The target is a bacterial glutaredoxin family protein.

Target sequence: MRIRLPRRKPPRPEADPAAGPALTLYRRNGCSLCDQAELVIAPLAARLGFRIERIDIESDDGLLKRYMFEIPVVAYAGRDLLAWPFSEARLEDALHSAIASG

Starting minibinder sequence: GEAKFLKETKTESVVRLDYEDKDGRPITVYVFEDDDGYITIPVYYKDSNSSKPYRVKYKKKDLPKNAEFELEFKGNKIKITVEIQ

Folding the sequences together gives this model.
């Protein structure tokens, strides 16, 4: 198979801050580890009052290039916090540290 | 065995190649230049339960103009020629 690579470099996506605090979950369709991560993230998000913004990395060239080998990844305020695996406790600690330093 | 090529899809900066293995299971291959200047070729089964695809990387500036890659993924051979600009 012969292909020619496109030359343009895609921009990085930005988080939408409009609806209060959010945890971003970078994932893809068909990723069972992403499903497992959601089971850990959801109760923490609910308890702390965060919404979960789920982003399909295959929807955008920049996200694909950045995250294809790292998903599932949790981010906050435009910064990656943790890549799976992680416990709820570890995620909560990382989130509190990010809020304190931000 | 050699994977059966199905389809090429290009976006602004990525090429996606769709293949099937001998059992009809869909294999997805991406080809792109990453932020560090490497040609990166992730390969995975589209229906995979794994989060981390098989990957090969090559520094673009070290490649010939028509770089040939032979990939082996789960017993499937995939041959790709990339025109480097």
């Amino acid at each position: 198979m012969r292909i020619r690579l496109p030359r343009r470099k895609p921009p990085r996506p930005e988080a939408d801050p409009a609806a209060g605090p959010a945890l971003t979950l970078y994932r893809r369709n068909g990723c069972s580890l992403c499903d497992q991560a959601e089971l850990v993230i959801a109760p923490l998000a609910a308890r702390l009052g965060f919404r979960i913004e789920r982003i399909d990395i295959e929807s955008d060239d920049g996200l694909l290039k950045r995250y294809m080998f790292e998903i599932p990844v949790v981010a906050y305020a435009g910064r990656d916090l943790l890549a799976w695996p992680f416990s709820e406790a570890r995620l909560e600690d990382a989130l509190h540290s990010a809020i304190a330093s931000g | 065995g050699e994977a059966k090529f199905l389809k090429e899809t290009k976006t602004e900066s990525v090429v996606r190649l769709d293949y099937e293995d001998k059992d009809g299971r869909p294999i997805t291959v991406y080809v792109f230049e990453d932020d560090d200047g490497y040609i990166t070729i992730p390969v995975y089964y589209k229906d995979s339960n794994s989060s981390k695809p098989y990957r090969v990387k090559y520094k673009k500036k070290d490649l010939p103009k028509n770089a040939e890659f032979e990939l082996e993924f789960k017993g499937n051979k995939i041959k790709i020629t990339v025109e480097i600009q």

All structures here were modelled, and all effects on binding were predicted from those models rather than measured.

The first mutant put threonine in place of the binder's Pro53, a loop residue that rested against the target's Met68 and Phe69. The mutation was predicted to be deleterious, and the starting design remained the baseline. The complex could not be modelled reliably. Proline probably supplied both a nonpolar surface and a stiff backbone, which the more polar, flexible threonine could not match.

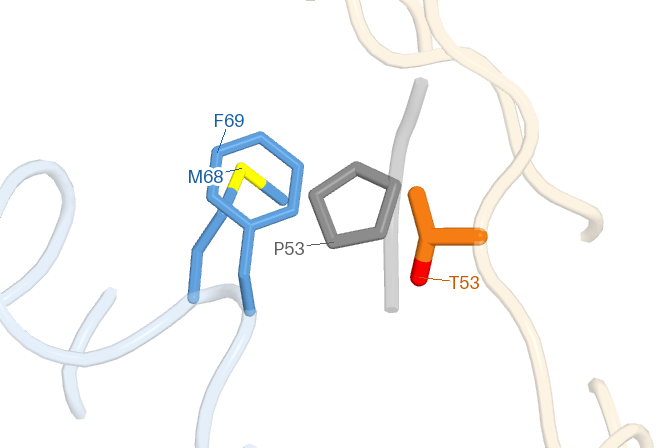
Threonine in place of Pro53 beside the target's Met68 and Phe69, with the old side chain gray, the new one orange and target residues blue. Each close-up shows one of several predicted models, with close polar atoms joined by dashes; the description keeps to bonds found in a majority of the models.

The second mutant had isoleucine in place of Glu12 and methionine in place of Ser13, both in a binder loop. Glu12 only grazed the target's Asp61, whereas Ser13 hydrogen-bonded to Asp61 and Lys65. Predicted binding was reduced, and neither mutation was kept. No dependable pose emerged. Losing the serine hydroxyl beside two charged residues was a plausible cause, although the mutations were not tested separately.

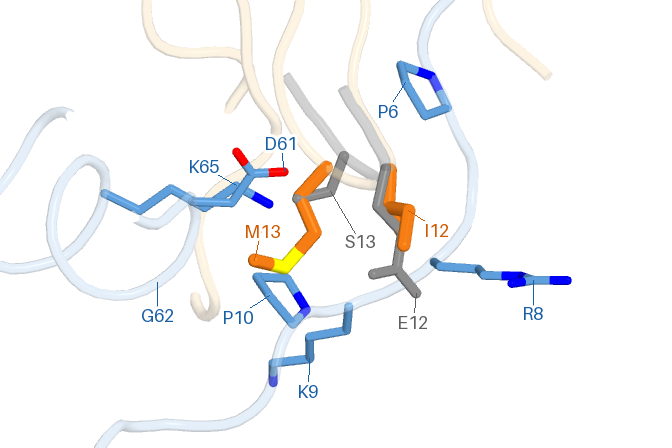
Isoleucine and methionine in place of Glu12 and Ser13, overlaid on the earlier pose near the target's Asp61 and Lys65.

Next came asparagine in place of Asp23, a loop residue with no steady target contact, and alanine in place of Pro42, which lay against the target's Met68 and Phe69 from the binder's fourth strand. The pair was predicted to be beneficial and became the baseline. Ala42 kept both contacts, Asn23 stayed clear of the target, and Met68 now touched the binder's Phe32 instead of its Tyr44. Proline fits poorly in a strand, so removing it may have helped, but Asn23 could also have contributed.

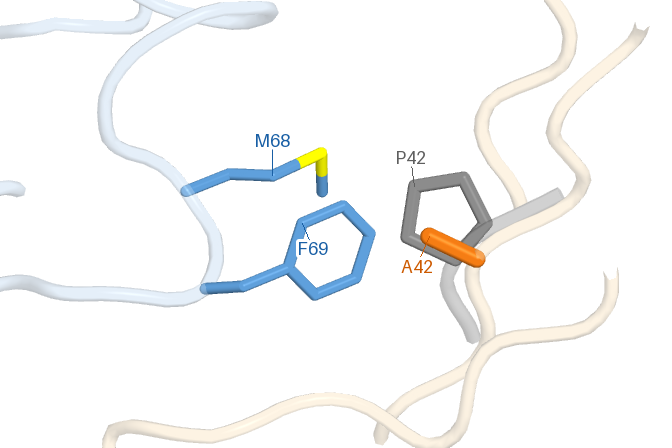
Alanine in place of Pro42, with the target's Met68 and Phe69.

On the same strand, asparagine went in place of Thr40, which leaned on the target's Phe69. This was predicted to be neutral, so the baseline stood. Asn40 only brushed the ring, suggesting that threonine's particular fit mattered little.

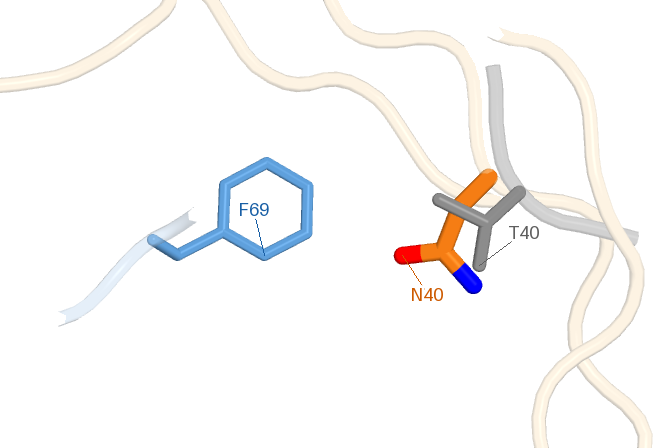
Asparagine in place of Thr40, next to the target's Phe69.

The fifth mutant combined asparagine in place of Thr40 with lysine in place of Glu12 and alanine in place of Val56. Thr40 touched the target's Phe69, Glu12 grazed Asp61, and Val56, on the fifth strand, had no lasting target contact. Predicted binding was improved, and all three mutations entered the baseline. The pose shifted: Asn40 and Phe32 lay against Phe69, Tyr30 rested on Glu58, and Met68 returned from Phe32 to Tyr44. Since Asn40 alone had been predicted neutral, the gain presumably required at least one of the other mutations. Lys12 still only grazed Asp61, but a positive charge may have suited that acidic neighbour better.

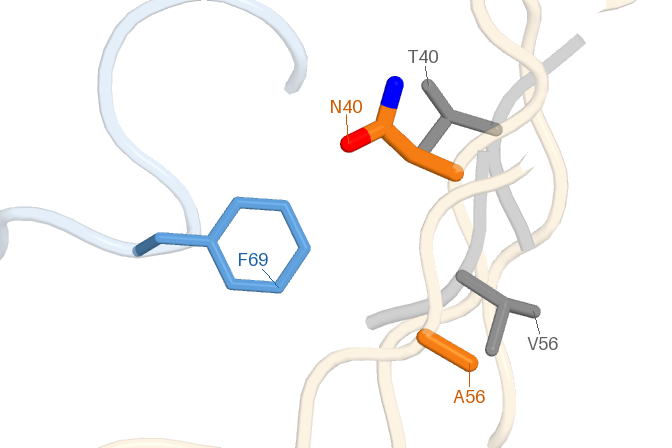
Asparagine in place of Thr40 and alanine in place of Val56, with the target's Phe69.

Tryptophan was then tried in place of Lys12, at the fringe of the target's Asp61. Predicted binding was reduced, and lysine stayed. In a shifted pose, Trp12 met the target's Arg8 and other binder residues picked up contacts near the target's N-terminus, while Phe32 and Asn40 let go of Phe69. The new contacts apparently did not make up for those lost.

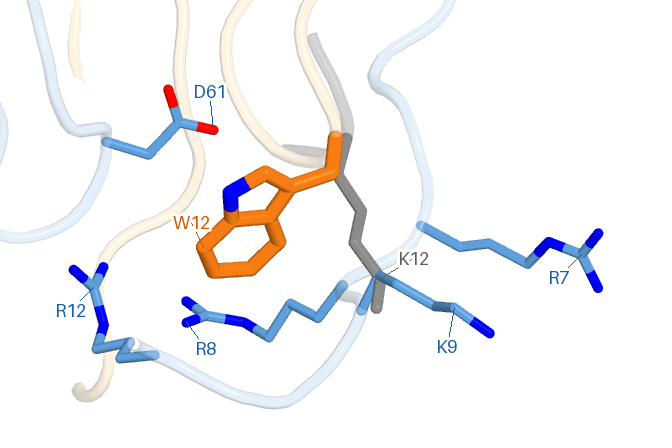
Tryptophan in place of Lys12 near the target's Arg8 and Asp61, with the old binder overlaid on the new pose.

The seventh mutant had glutamine in place of Phe32, whose ring reached from the binder's third strand to the target's Leu64, Lys65 and Phe69. It was predicted to be strongly deleterious and was dropped. The binder could not be placed with confidence. A polar amide was probably a poor substitute for a broad ring against leucine, phenylalanine and the carbon chain of lysine.

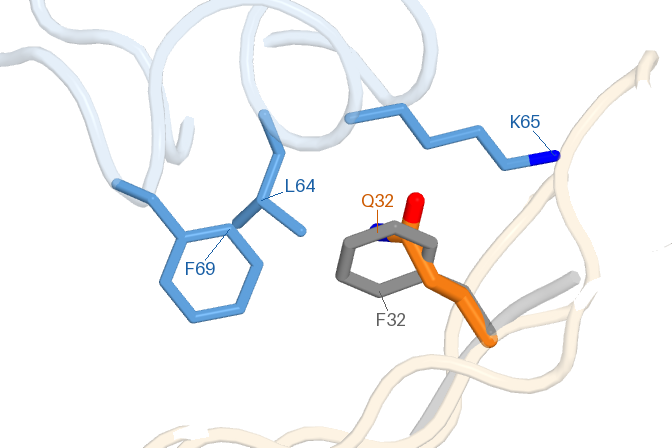
Glutamine in place of Phe32, overlaid on the earlier pose with the target's Leu64, Lys65 and Phe69.

The eighth carried isoleucine in place of Val14, tryptophan in place of Glu33 and glutamate in place of Ala42. Val14 sat in a loop against the target's Asp61, Leu64 and Lys65, the backbone of Glu33 hydrogen-bonded to Lys65, and Ala42 touched Met68 and Phe69. Predicted binding was greatly reduced, leaving the baseline as it was. There was no reliable pose. A charge against Met68 and Phe69 may have been costly, but any of the enlarged side chains could have interfered.

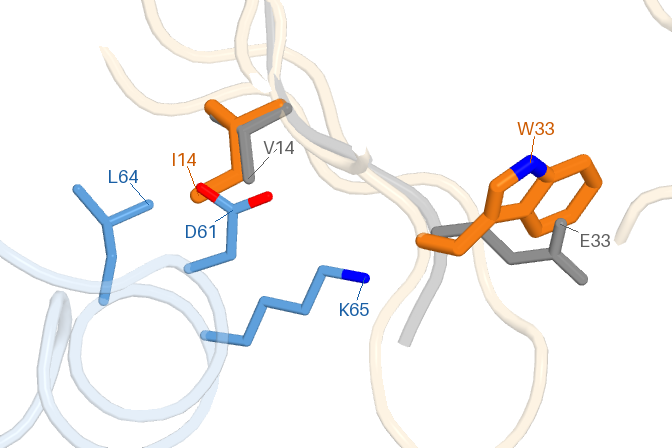
Isoleucine and tryptophan in place of Val14 and Glu33, overlaid on the earlier pose with the target's Asp61, Leu64 and Lys65.

Phenylalanine was put in place of Tyr30, a third-strand residue that hydrogen-bonded to the target's Glu58 and lay against Glu58, Leu64 and Met68. The mutation was predicted to be deleterious, so tyrosine was retained. The ring kept all three neighbours, but the hydrogen bond vanished and the pose shifted. Although the binder's Arg16 gained a salt bridge to Glu58, this seemingly did not compensate for the missing hydroxyl.

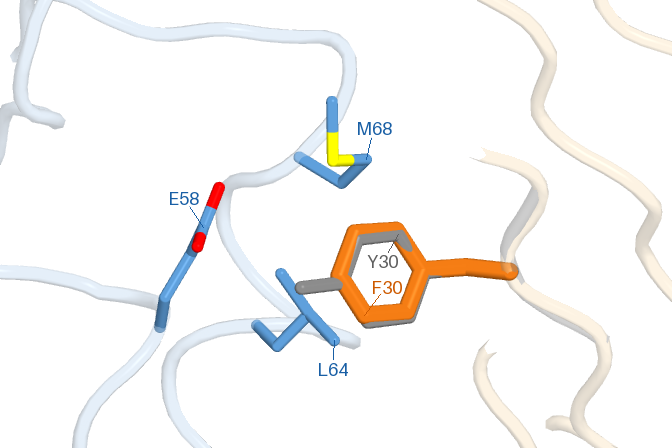
Phenylalanine in place of Tyr30 with the target's Glu58, Leu64 and Met68, the old binder overlaid on the new pose.

The tenth mutant had tyrosine in place of Lys12, serine in place of Phe32 and aspartate in place of Asn40. Lys12 grazed the target's Asp61, Phe32 covered Leu64, Lys65 and Phe69, and Asn40 also touched Phe69. Predicted binding was sharply reduced, and the set was discarded. No trustworthy pose was found. Removing the Phe32 ring may have been enough, given the glutamine result, though the other mutations could have added to the loss.

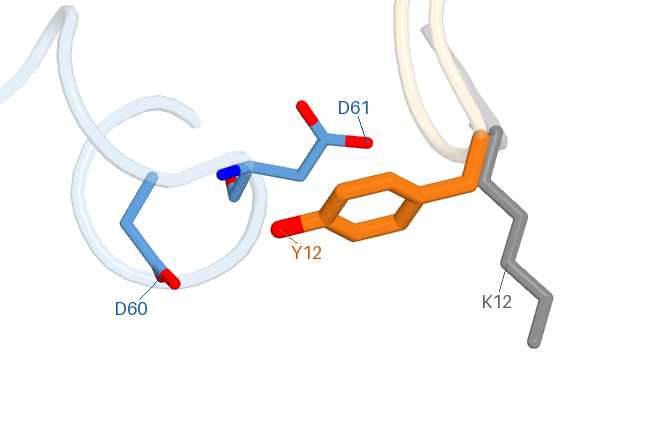
Tyrosine in place of Lys12, overlaid on the earlier pose near the target's Asp60 and Asp61.

Another mutant brought threonine in place of Ser48, valine in place of Pro53 and leucine in place of Arg55. Ser48, in a loop, skimmed the target's Gly30 and Ser32, Pro53 touched Met68, and Arg55 reached Phe69 from the fifth strand. Together they were predicted to be strongly deleterious, and none was kept. The pose was uncertain. The result fitted a preference for proline at 53, but losing arginine's contact with the aromatic ring may also have mattered.

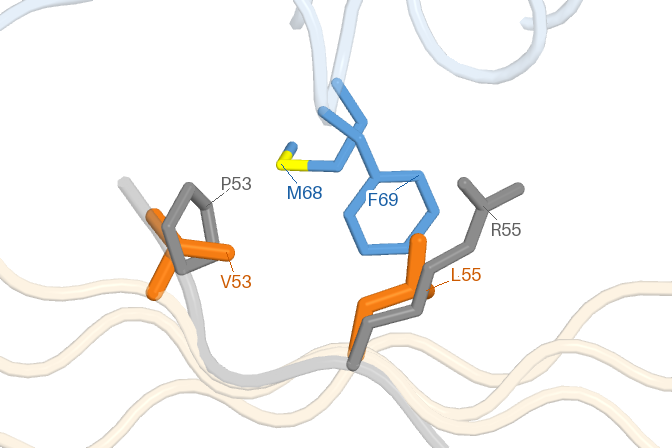
Valine and leucine in place of Pro53 and Arg55, overlaid on the earlier pose with the target's Met68 and Phe69.

Glycine then went in place of Ala42, whose methyl group met the target's Met68 and Phe69. Predicted binding was improved, and this mutant became the baseline. Gly42 made only faint contact with either residue, so added contact at this position did not explain the gain. Leaving room may have let those target side chains settle among the surrounding binder residues.

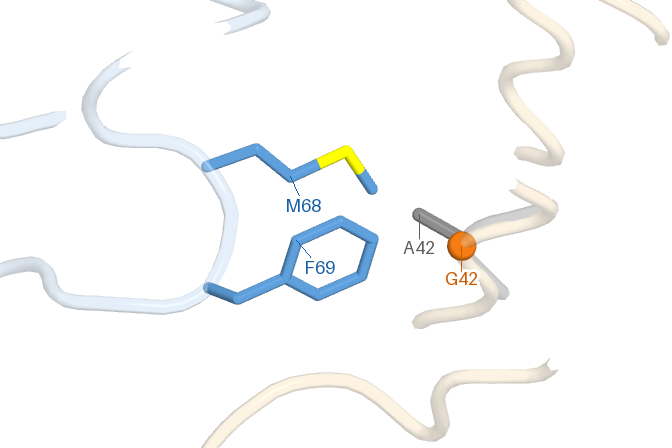
Glycine in place of Ala42, facing the target's Met68 and Phe69.

The thirteenth mutant had isoleucine in place of Tyr44, which lay against the target's Arg28 and Met68 from the fourth strand and hydrogen-bonded to Glu58. Predicted binding was essentially unchanged, and the baseline kept tyrosine. Ile44 held only Arg28. Gains elsewhere may have offset the losses: the backbones of the binder's Lys12 and Glu33 bonded to Asp61 and Lys65 respectively, and its Lys52 touched the target's Leu33.

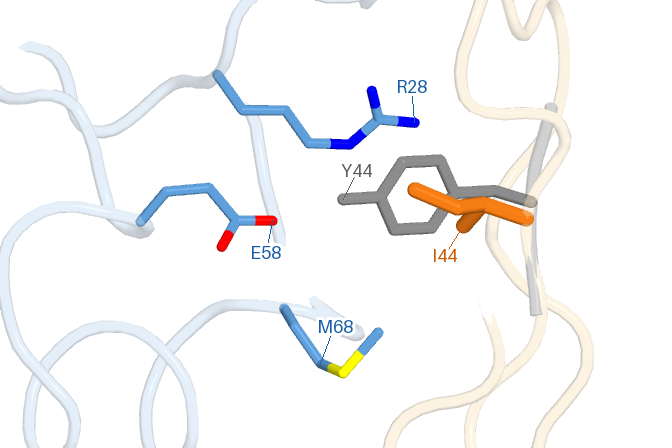
Isoleucine in place of Tyr44, with the target's Arg28, Glu58 and Met68.

Tryptophan in place of Gly42 was paired with tyrosine in place of Pro53. Both old residues faced the target's Met68 and Phe69, the glycine only loosely. The pair was predicted to be strongly deleterious and was not adopted. The binder took a different pose, with Trp42 against the target's Pro21 and Ile99, and Tyr53 against Leu48, Phe50 and Ile99. The original site probably lacked room for one or both large rings.

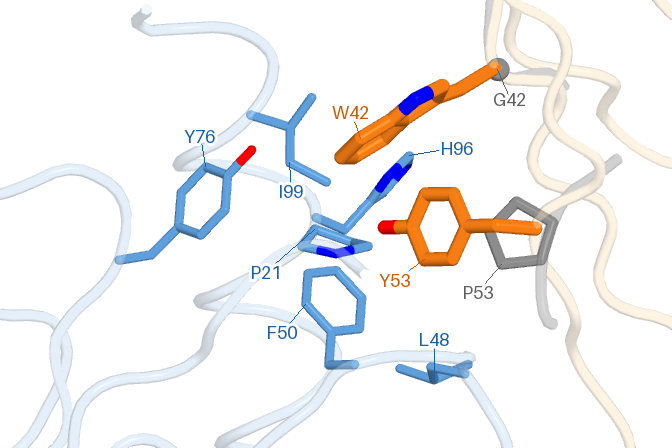
Tryptophan and tyrosine in place of Gly42 and Pro53 near the target's Pro21, Leu48, Phe50 and Ile99, with the old binder overlaid on the new pose.

The fifteenth mutant had glutamine in place of Phe32, then touching the target's Lys65 and Phe69, and arginine in place of Lys46, a loop residue that brushed Arg28, Asn29 and Gly30. Predicted binding was greatly reduced, and the baseline held. No pose could be assigned with confidence. Gln32 alone had behaved similarly, so it was the likelier cause.

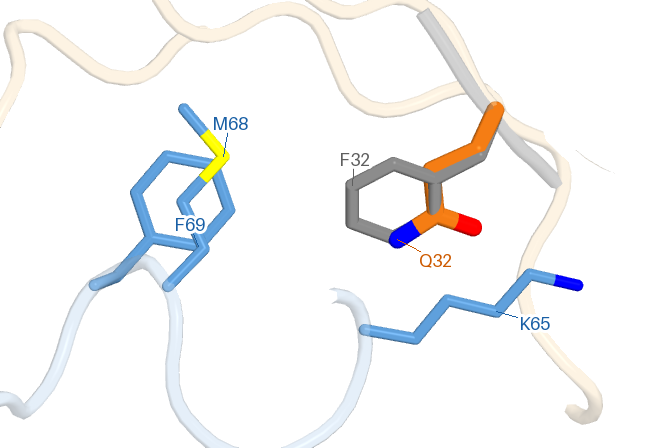
Glutamine in place of Phe32, overlaid on the earlier pose with the target's Lys65, Met68 and Phe69.

Tryptophan was also tried in place of Asn40, which rested on the target's Phe69. It was predicted to be deleterious, and asparagine remained. Trp40 still touched Phe69, but the binder's Asn49 lost a backbone hydrogen bond to the target's Gly30. The larger ring may have nudged the binder enough to disturb that loop.

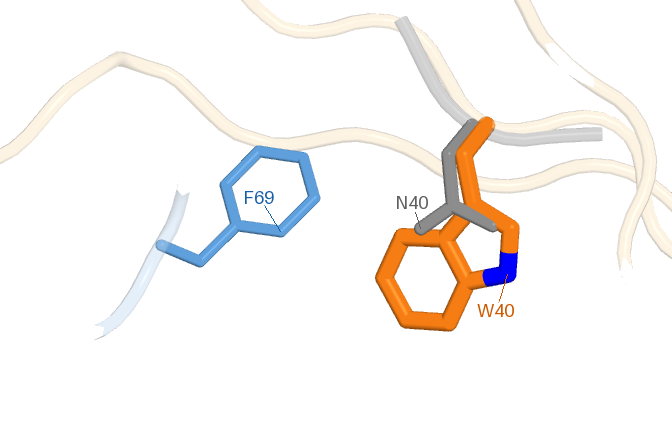
Tryptophan in place of Asn40, beside the target's Phe69.

The best design overall was the Gly42 mutant, which also carried Lys12, Asn23, Asn40 and Ala56. Its interface was modelled with confidence, and its predicted binding was greatly improved over the start.

Final sequence: GEAKFLKETKTKSVVRLDYEDKNGRPITVYVFEDDDGYINIGVYYKDSNSSKPYRAKYKKKDLPKNAEFELEFKGNKIKITVEIQ

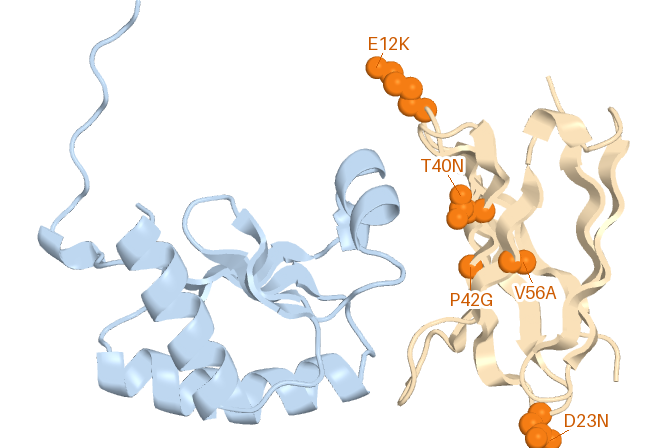
The final complex, with the target pale blue, the binder pale orange and side chains that differ from the start as orange spheres.

Overall, the predictions favored a binder that surrounded the target's Met68 and Phe69 without crowding them. That meant an aromatic ring at binder position 32, proline at 53, a modest side chain such as asparagine or threonine at 40, and minimal bulk, preferably glycine, at 42. Arg55 also lay against Phe69 but was never changed alone.

Around that patch, the predictions favored polar partners for the target's charges: the Tyr30 hydroxyl for Glu58, and Ser13 for Asp61 and Lys65, with lysine at 12 a possible help. Thr11 and Val14 added contacts there, while the binder's Ser48, Asn49 and Lys52 supplied hydrogen bonds to the target's Gly30, Ser32 and Trp84. Position 44 accepted tyrosine or isoleucine. The mutations to avoid were polar replacements for Phe32, loss of Pro53 or the Tyr30 hydroxyl, tryptophan at 12 or 40 and, less certainly, bulk or charge at 42.